Biochemist: The target is a DUF4440 domain-containing protein from Rhodobacterales.

Target sequence: MALSGIEKLNVWQKAFSTGDTSEVANMLDEDYVFESTEGNNETKSEVLGWVAEGGHSIGDFKIYHEDDNVICGRHSYKQEGEPEWQVMFFARFENNKCKFWKVHGGVKN

Starting minibinder sequence: EIDEEVKEILRDIVKKFAKEFDIEGDEEFIEIFVDFFEEFIKAYGLEEFDEEELKDFIRKLFEKFR

In silico complex, binder last:
Amino acid sequence: MALSGIEKLNVWQKAFSTGDTSEVANMLDEDYVFESTEGNNETKSEVLGWVAEGGHSIGDFKIYHEDDNVICGRHSYKQEGEPEWQVMFFARFENNKCKFWKVHGGVKN
Amino acid sequence: EIDEEVKEILRDIVKKFAKEFDIEGDEEFIEIFVDFFEEFIKAYGLEEFDEEELKDFIRKLFEKFR
């Protein structure tokens, strides 16, 4: 069964909160690319690596658009010792695997 | 990669609808929306849409962001 956009964000949230990246790894395609606000690209293994280190969290989910191929929305992001961010995101899927995740974020307040 | 001519058309459309929807923003804000809409165009294979088709698509997306 394909996950909803909120369920996909919950998979990320669980990985951030626990450091257990197994469910996220199963959701990401082997050619997965994450593009940061600064325009830097990270591979699947790089992303799983820093998520597993802990100290990150996301919340306040809102989905603007979702279908079988795309989700687009926003969420909060918090890293220990840093101000909270508001993040807009776009993610592309193929065959129920995430191929690409792109964000634009900025500090709240 | 999206053709530069299409990017210019997209930028003009985004500026128009940001103003129409009363969305406050500077140039950086417009570029963020342009950047995201480029991803939608690539994801759905819409590079061959004419200007009116792109306007209709972008308007519908802006309504989702309200």
């Amino acid at each position: 069964m394909a996950l909803s956009g909120i369920e996909k964000l919950n998979v990320w949230q669980k990985a951030f909160s626990t450091g257990d990246t197994s469910e996220v790894a199963n959701m990401l395609d082997e050619d997965y690319v994450f593009e940061s606000t600064e325009g830097n690209n990270e591979t699947k293994s790089e992303v799983l690596g820093w998520v597993a280190e802990g100290g990150h969290s996301i919340g306040d989910f809102k989905i603007y658009h979702e279908d079988d191929n795309v989700i687009c929305g926003r969420h909060s992001y918090k890293q220990e010792g840093e101000p909270e961010w508001q993040v807009m995101f776009f993610a592309r899927f193929e065959n129920n695997k995430c191929k690409f995740w792109k964000v634009h974020g900025g500090v709240k307040n | 990669e999206i053709d530069e001519e299409v990017k210019e058309i997209l930028r003009d459309i985004v500026k128009k609808f940001a103003k129409e929807f009363d969305i406050e923003g500077d140039e950086e804000f417009i570029e963020i929306f342009v950047d995201f809409f480029e991803e939608f165009i690539k994801a759905y294979g819409l590079e061959e849409f004419d200007e009116e088709e792109l306007k209709d698509f972008i308007r519908k997306l802006f309504e989702k962001f309200r």

Structural biologist: All structures and outcomes here are computed predictions, with no laboratory measurement behind them.

Biochemist: In the binder, Phe40 on helix 2 packs against the target's His65, Val70, Cys72 and Phe90, and Phe65 on helix 3 against its Tyr64, Cys72 and Met88. Would F40L/F65L be a predicted upgrade for binding?

Structural biologist: No, a large predicted downgrade, with no reliable complex. Leucine is hydrophobic but may not cover the surface as a flat ring does, though neither swap can be blamed individually. The starting design remains the running best.

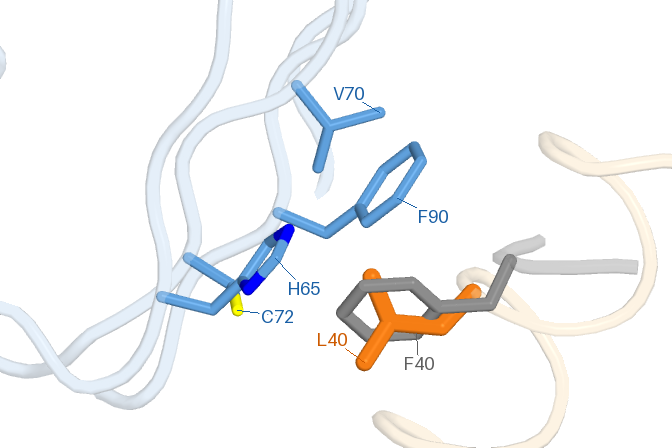
F40L beside the target's His65, Val70, Cys72 and Phe90, with the old side chain gray, the new one orange and target residues blue. Only one of the repeated predictions is pictured each time, with dashes for its possible hydrogen bonds; the text counts only contacts that most of the models share.

Biochemist: The binder's Tyr44, also on helix 2, hydrogen-bonds to the target's His65 and Asp67 and rests on Asp67 and Val70. How does F40I/Y44D affect the computed favourability of binding?

Structural biologist: It goes down steeply, and the binder's placement becomes uncertain. Two rings disappear together, and Asp44 could be repelled by the target's Asp67. Neither swap is kept.

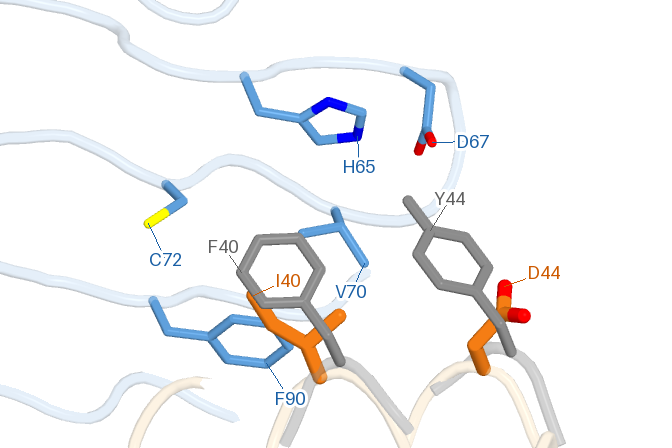
F40I/Y44D laid onto the earlier pose, with the target's His65, Asp67, Val70, Cys72 and Phe90.

Biochemist: Take F40R alone, replacing the ring that lies on the target's His65, Val70, Cys72 and Phe90. Is its predicted effect on affinity enhancing, neutral or detrimental?

Structural biologist: Strongly detrimental, with no dependable docking, so Phe40 stays. This patch is largely nonpolar, and burying arginine's charge there is probably costly.

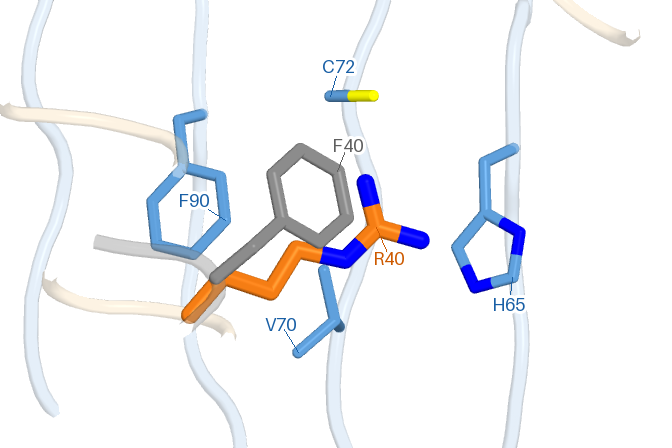
F40R with the target's His65, Val70, Cys72 and Phe90.

Biochemist: On binder helix 2, Glu28 has no steady partner, Ile32 touches the target's His104, and Phe36 lies on its Met88, Phe89, Phe90 and His104. What would you expect from E28Q/I32M/F36I?

Structural biologist: Expect roughly unchanged binding. Gln28 reaches the target's Gly106, Met32 spans its Met88, His104 and Gly105, and Ile36 keeps the old contacts except His104. Elsewhere, the binder's Asp35 gains packing on His104, while Tyr44 loses packing on Asp67 and Phe65 on Cys72. Gains and losses may cancel, and the running best is unchanged.

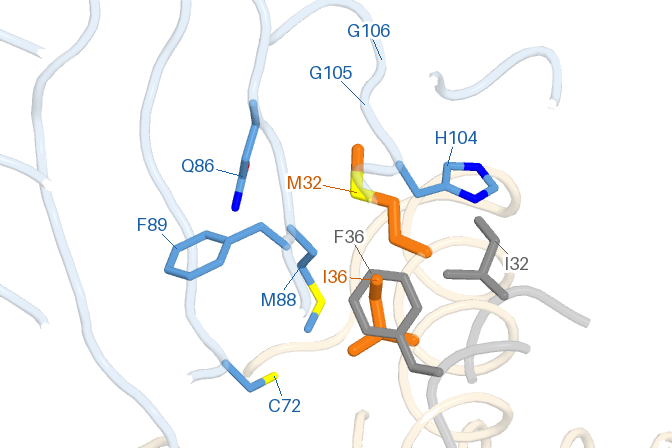
F36I and I32M near the target's Met88, Phe89, His104, Gly105 and Gly106.

Biochemist: Y44H replaces the tyrosine that bonds to the target's His65 and Asp67 and packs on Val70. Should it go into affinity maturation?

Structural biologist: No; it is predicted to undermine binding badly, leaving no trustworthy pose. Histidine can hydrogen-bond, but it is shorter and probably cannot reach where the tyrosine hydroxyl does.

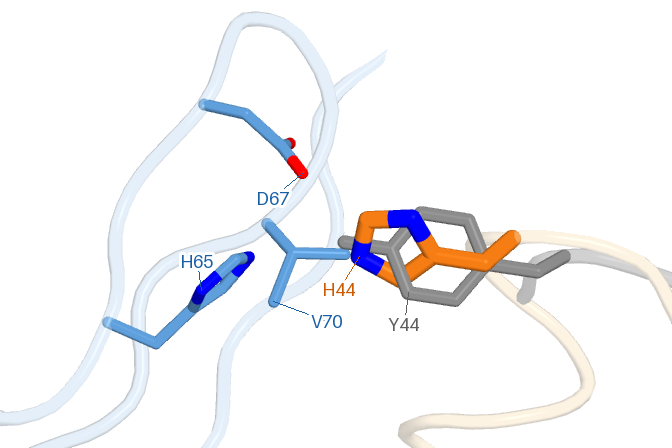
Y44H with the target's His65, Asp67 and Val70.

Biochemist: Binder Phe36 sits on the target's Met88, Phe89, Phe90 and His104. Nearby, binder Glu39 packs against its Phe90, Phe100 and Lys102 and forms a salt bridge with that lysine. Summarise the predicted consequence of F36M/E39D.

Structural biologist: Greatly reduced binding, without a well-defined complex, so both are dropped. Aspartate keeps the charge but is a carbon shorter, which could cost both packing and the salt bridge. Flexible Met36 may also contribute.

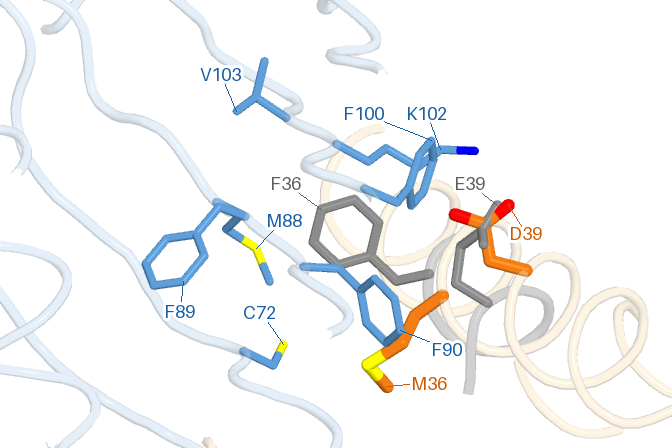
F36M/E39D laid onto the earlier pose, near the target's Met88, Phe89, Phe90, Phe100 and Lys102.

Biochemist: Neither Asp26, in a binder loop, nor Glu28 on helix 2 touches the target consistently. Suppose someone swaps in D26N/E28Q. Is that an upgrade?

Structural biologist: Yes, a predicted upgrade, and this variant becomes the running best. Neither amide finds a steady partner, although binder Phe36 now also touches the target's Cys72. The contacts hardly explain the gain. Removing two negative charges might ease repulsion, within the binder or with the target.

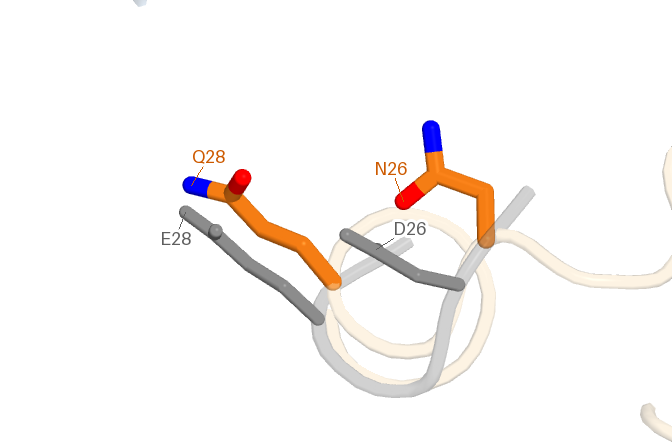
D26N/E28Q, with no target residue close enough to draw.

Biochemist: The binder's Asp35, on helix 2, packs and forms a salt bridge with the target's Lys102 and hydrogen-bonds to His104. Phe40 still covers the patch around Val70. How does computed binding respond to D35E/F40L?

Structural biologist: It becomes far less favourable, and no convincing arrangement emerges. The longer glutamate may overshoot its partners, but F40L appears in an earlier collapse too and could account for this one. Neither goes forward.

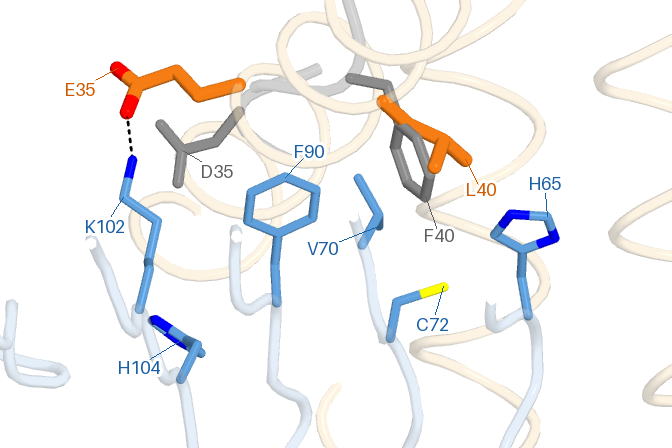
D35E/F40L with the target's His65, Val70, Cys72, Phe90, Lys102 and His104.

Biochemist: Binder Ile32 contacts only the target's His104. How would you classify the predicted effect of I32M by itself?

Structural biologist: Severely detrimental; the binder has no settled position, so Ile32 stays. Methionine is tolerated in the earlier variant containing Ile36, so perhaps its longer chain is crowded by Phe36, one helical turn away.

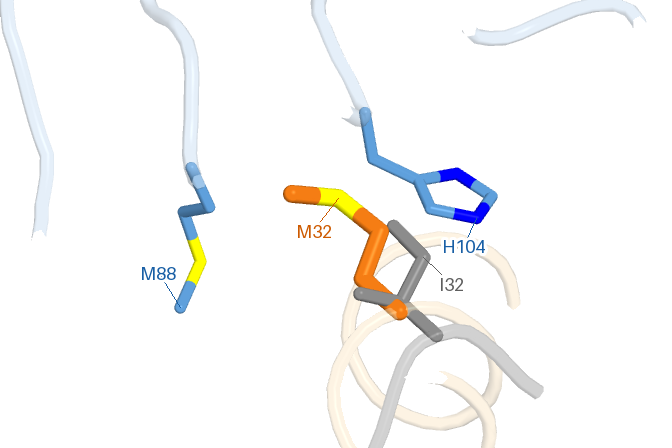
I32M with the target's Met88 and His104.

Biochemist: What would you expect from Y44W, replacing the binder tyrosine that meets the target's His65, Asp67 and Val70?

Structural biologist: Expect much weaker binding, with no credible pose, so it is set aside. Tryptophan is bulkier and holds its hydrogen-bond donor elsewhere. Together with Y44H, this suggests that the site needs tyrosine's particular shape and hydroxyl, beyond simply a ring.

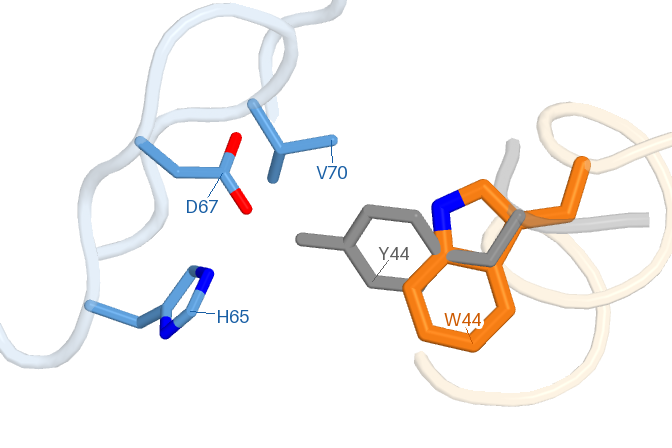
Y44W laid onto the earlier pose, with the target's His65, Asp67 and Val70.

Biochemist: Binder Phe36 now touches the target's Cys72, Met88, Phe89, Phe90, Lys102 and His104. Should F36I go into affinity maturation?

Structural biologist: Yes; it is predicted to boost binding and joins the running best. Yet Ile36 keeps only the His104 contact. Binder Asp35 gains packing on that histidine, while Tyr44 loses its packing on Asp67. The smaller side chain may let the helix settle better against the target's strands, but the contacts alone don't explain the improvement.

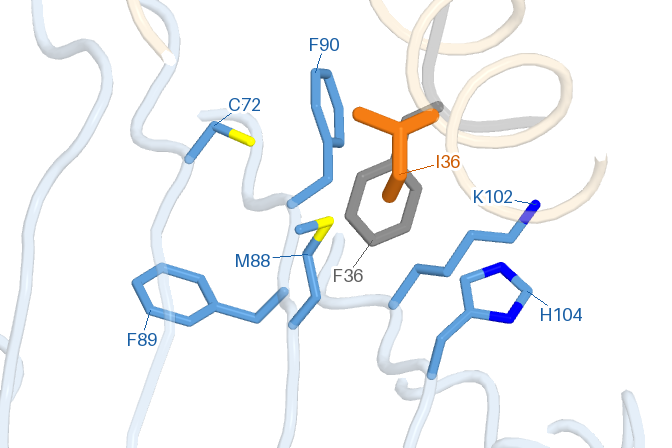
F36I with the target's Cys72, Met88, Phe89, Phe90, Lys102 and His104.

Biochemist: Phe33, on binder helix 2, rests against the target's Met88. Summarise what F33N does to predicted binding.

Structural biologist: Sharply reduced binding, with no reliable docking, so Phe33 is retained. Small, polar asparagine is a poor partner for methionine. The ring might also support the binder's own core, making it more important than its target contact suggests.

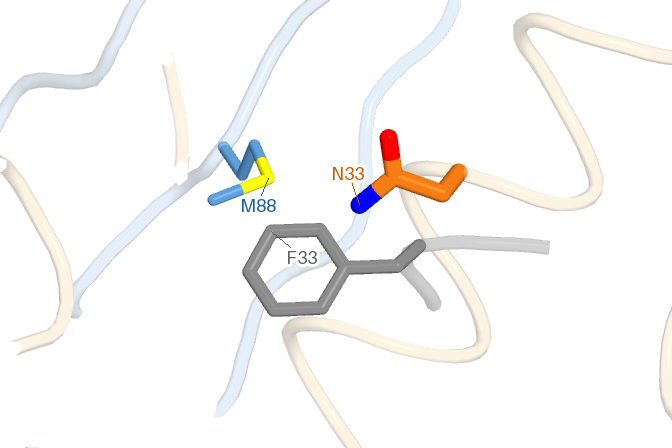
F33N laid onto the earlier pose, with the target's Met88.

Biochemist: Suppose F33H/E39Q goes in. Besides Phe33 on the target's Met88, it changes binder Glu39, which lies on Phe90 and Phe100 and pairs with Lys102, but sits near the target's like-charged Glu35. Is that an upgrade?

Structural biologist: No, a major predicted downgrade, and the complex is unresolved. Glutamine would relieve the repulsion but sacrifice the salt bridge, while histidine makes position 33 more polar. Either could be responsible, and both are discarded.

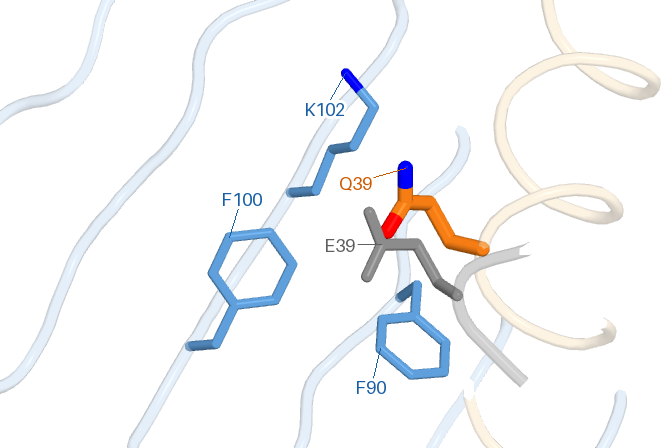
E39Q with the target's Phe90, Phe100 and Lys102.

Biochemist: Binder Phe33 and Phe65 both touch the target's Met88, and Phe65 also meets its Tyr64 and Cys72. How does F33N/F65M affect the modelled favourability of binding?

Structural biologist: It drops a long way, again without a secure pose, and the running best stands. F33N does that alone, so we learn little about Met65 except that it offers no rescue.

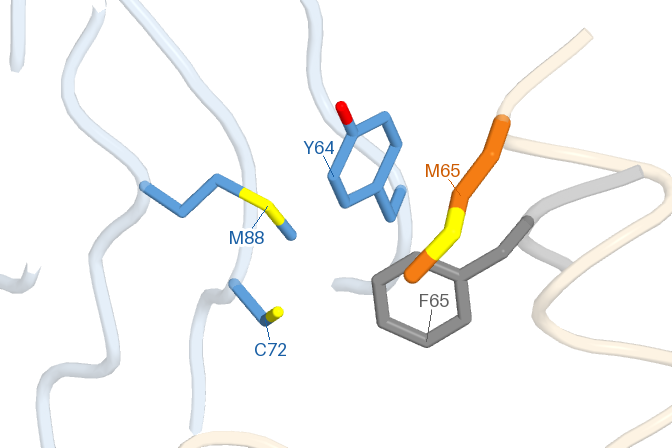
F65M with the target's Tyr64, Cys72 and Met88.

Biochemist: Binder Ile32 and Asp35 both pack on the target's His104, with Asp35 also hydrogen-bonding to it and pairing with Lys102. Is I32V/D35L predicted to be enhancing, neutral or detrimental?

Structural biologist: Highly detrimental, with the binding mode left in doubt, so neither is adopted. Leucine's side chain can make neither polar interaction, which seems the likelier cause, though shortening Ile32 may hurt too.

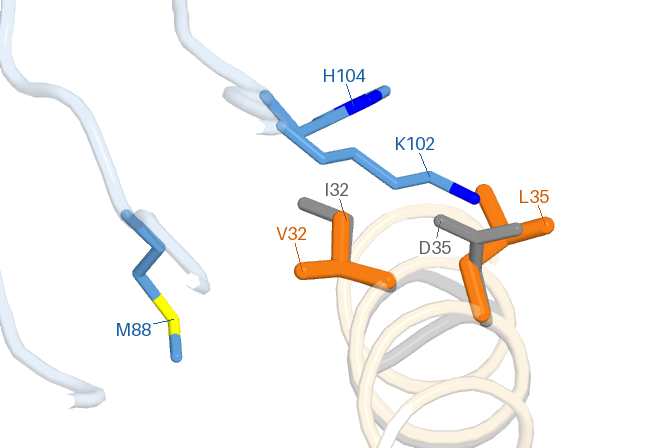
I32V/D35L with the target's Met88, Lys102 and His104.

Biochemist: Binder Ile32 touches the target's His104, binder Phe65 its Tyr64, Cys72 and Met88, and the terminal Arg66 has no steady partner. What would you expect from I32M/F65M/R66Q?

Structural biologist: Expect stronger binding; this becomes the running best. Met32 spans the target's Met88 and His104, Met65 keeps only Tyr64, and Gln66 makes a backbone hydrogen bond with Lys62. Binder Ile36 gains contacts with Lys102 and Val103, and binder Leu61 with Tyr64, while binder Lys64 lets go of the target's His65. Helix 3 seems to reseat, and Ile36 may leave room for Met32, but no single swap can take the credit.

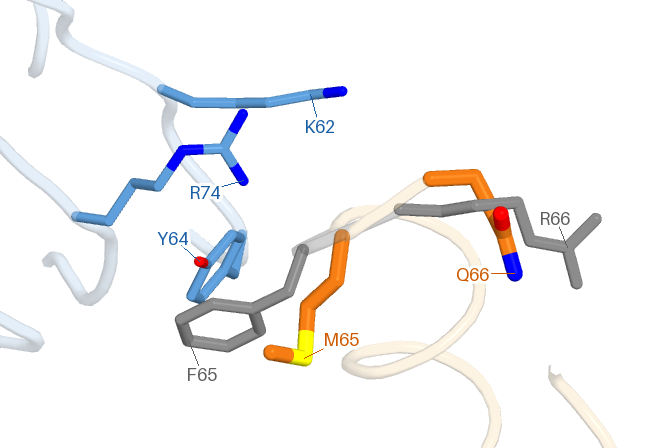
F65M and R66Q, with the old binder laid onto the new pose, near the target's Lys62, Tyr64 and Arg74.

Biochemist: On binder helix 2, Phe37 has no steady target contact, while Phe40 covers the target's His65, Val70, Cys72 and Phe90. Should F37M/F40V go into affinity maturation?

Structural biologist: No; it is predicted to weaken binding, though a pose survives. Met37 finds no steady partner, and Val40 keeps Cys72 and Phe90 but loses His65 and Val70. Binder Gln28, Phe29 and Met32 gain contacts with the target's Gly106, Met88 and Gln86, respectively, but Asp35 loses its bonds to Lys102 and Ile36 its packing there. Valine probably underfills the patch and lets the helix shift, although F37M may contribute.

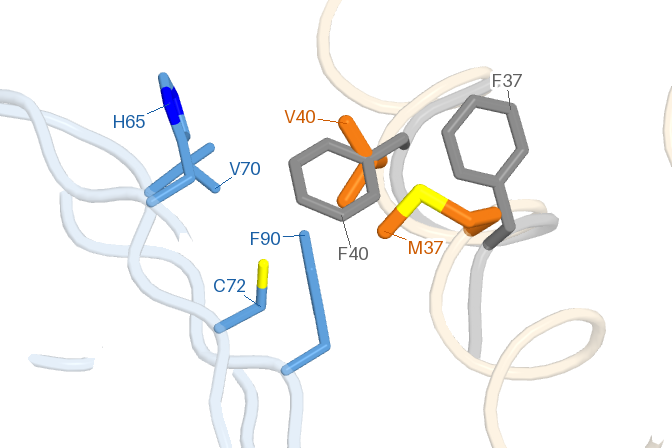
F37M/F40V with the target's His65, Val70, Cys72 and Phe90.

Biochemist: Which design comes out best overall?

Structural biologist: The one carrying D26N/E28Q/I32M/F36I/F65M/R66Q. It has a confidently modelled interface and far better predicted binding than the start.

Its sequence is: EIDEEVKEILRDIVKKFAKEFDIEGNEQFIEMFVDIFEEFIKAYGLEEFDEEELKDFIRKLFEKMQ

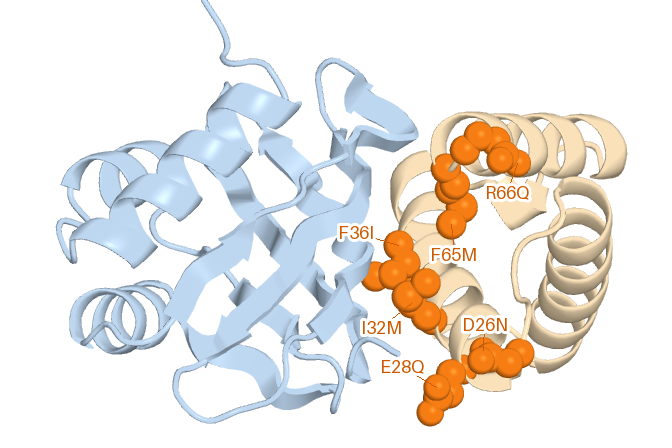
The final complex, with the target pale blue, the binder pale orange and side chains that differ from the start as orange spheres.

Biochemist: What does this target want from a binder?

Structural biologist: The predictions favor a helix laid across the target's strands and held by hydrophobic side chains. Binder Phe40 covers the patch around Val70, Cys72 and Phe90, Phe33 rests on Met88, and Tyr44 packs on Val70 while hydrogen-bonding to Asp67. Position 36 does better with isoleucine than phenylalanine, and Met32 is tolerated in variants that have Ile36.

They also favor keeping the binder's acids Asp35 and Glu39, both paired with the target's Lys102, although neither is changed in isolation. On helix 3, the best design rests Phe57 on the target's His65, and Leu61 and Met65 on its Tyr64, with backbone hydrogen bonds to its Lys62. Away from the contacts, neutral amides at binder positions 26 and 28 are preferred as a pair.

What the predictions argue against is putting a charge or a smaller side chain at binder position 40, making 33 polar, replacing Tyr44 even with another ring, or placing Met32 beside Phe36.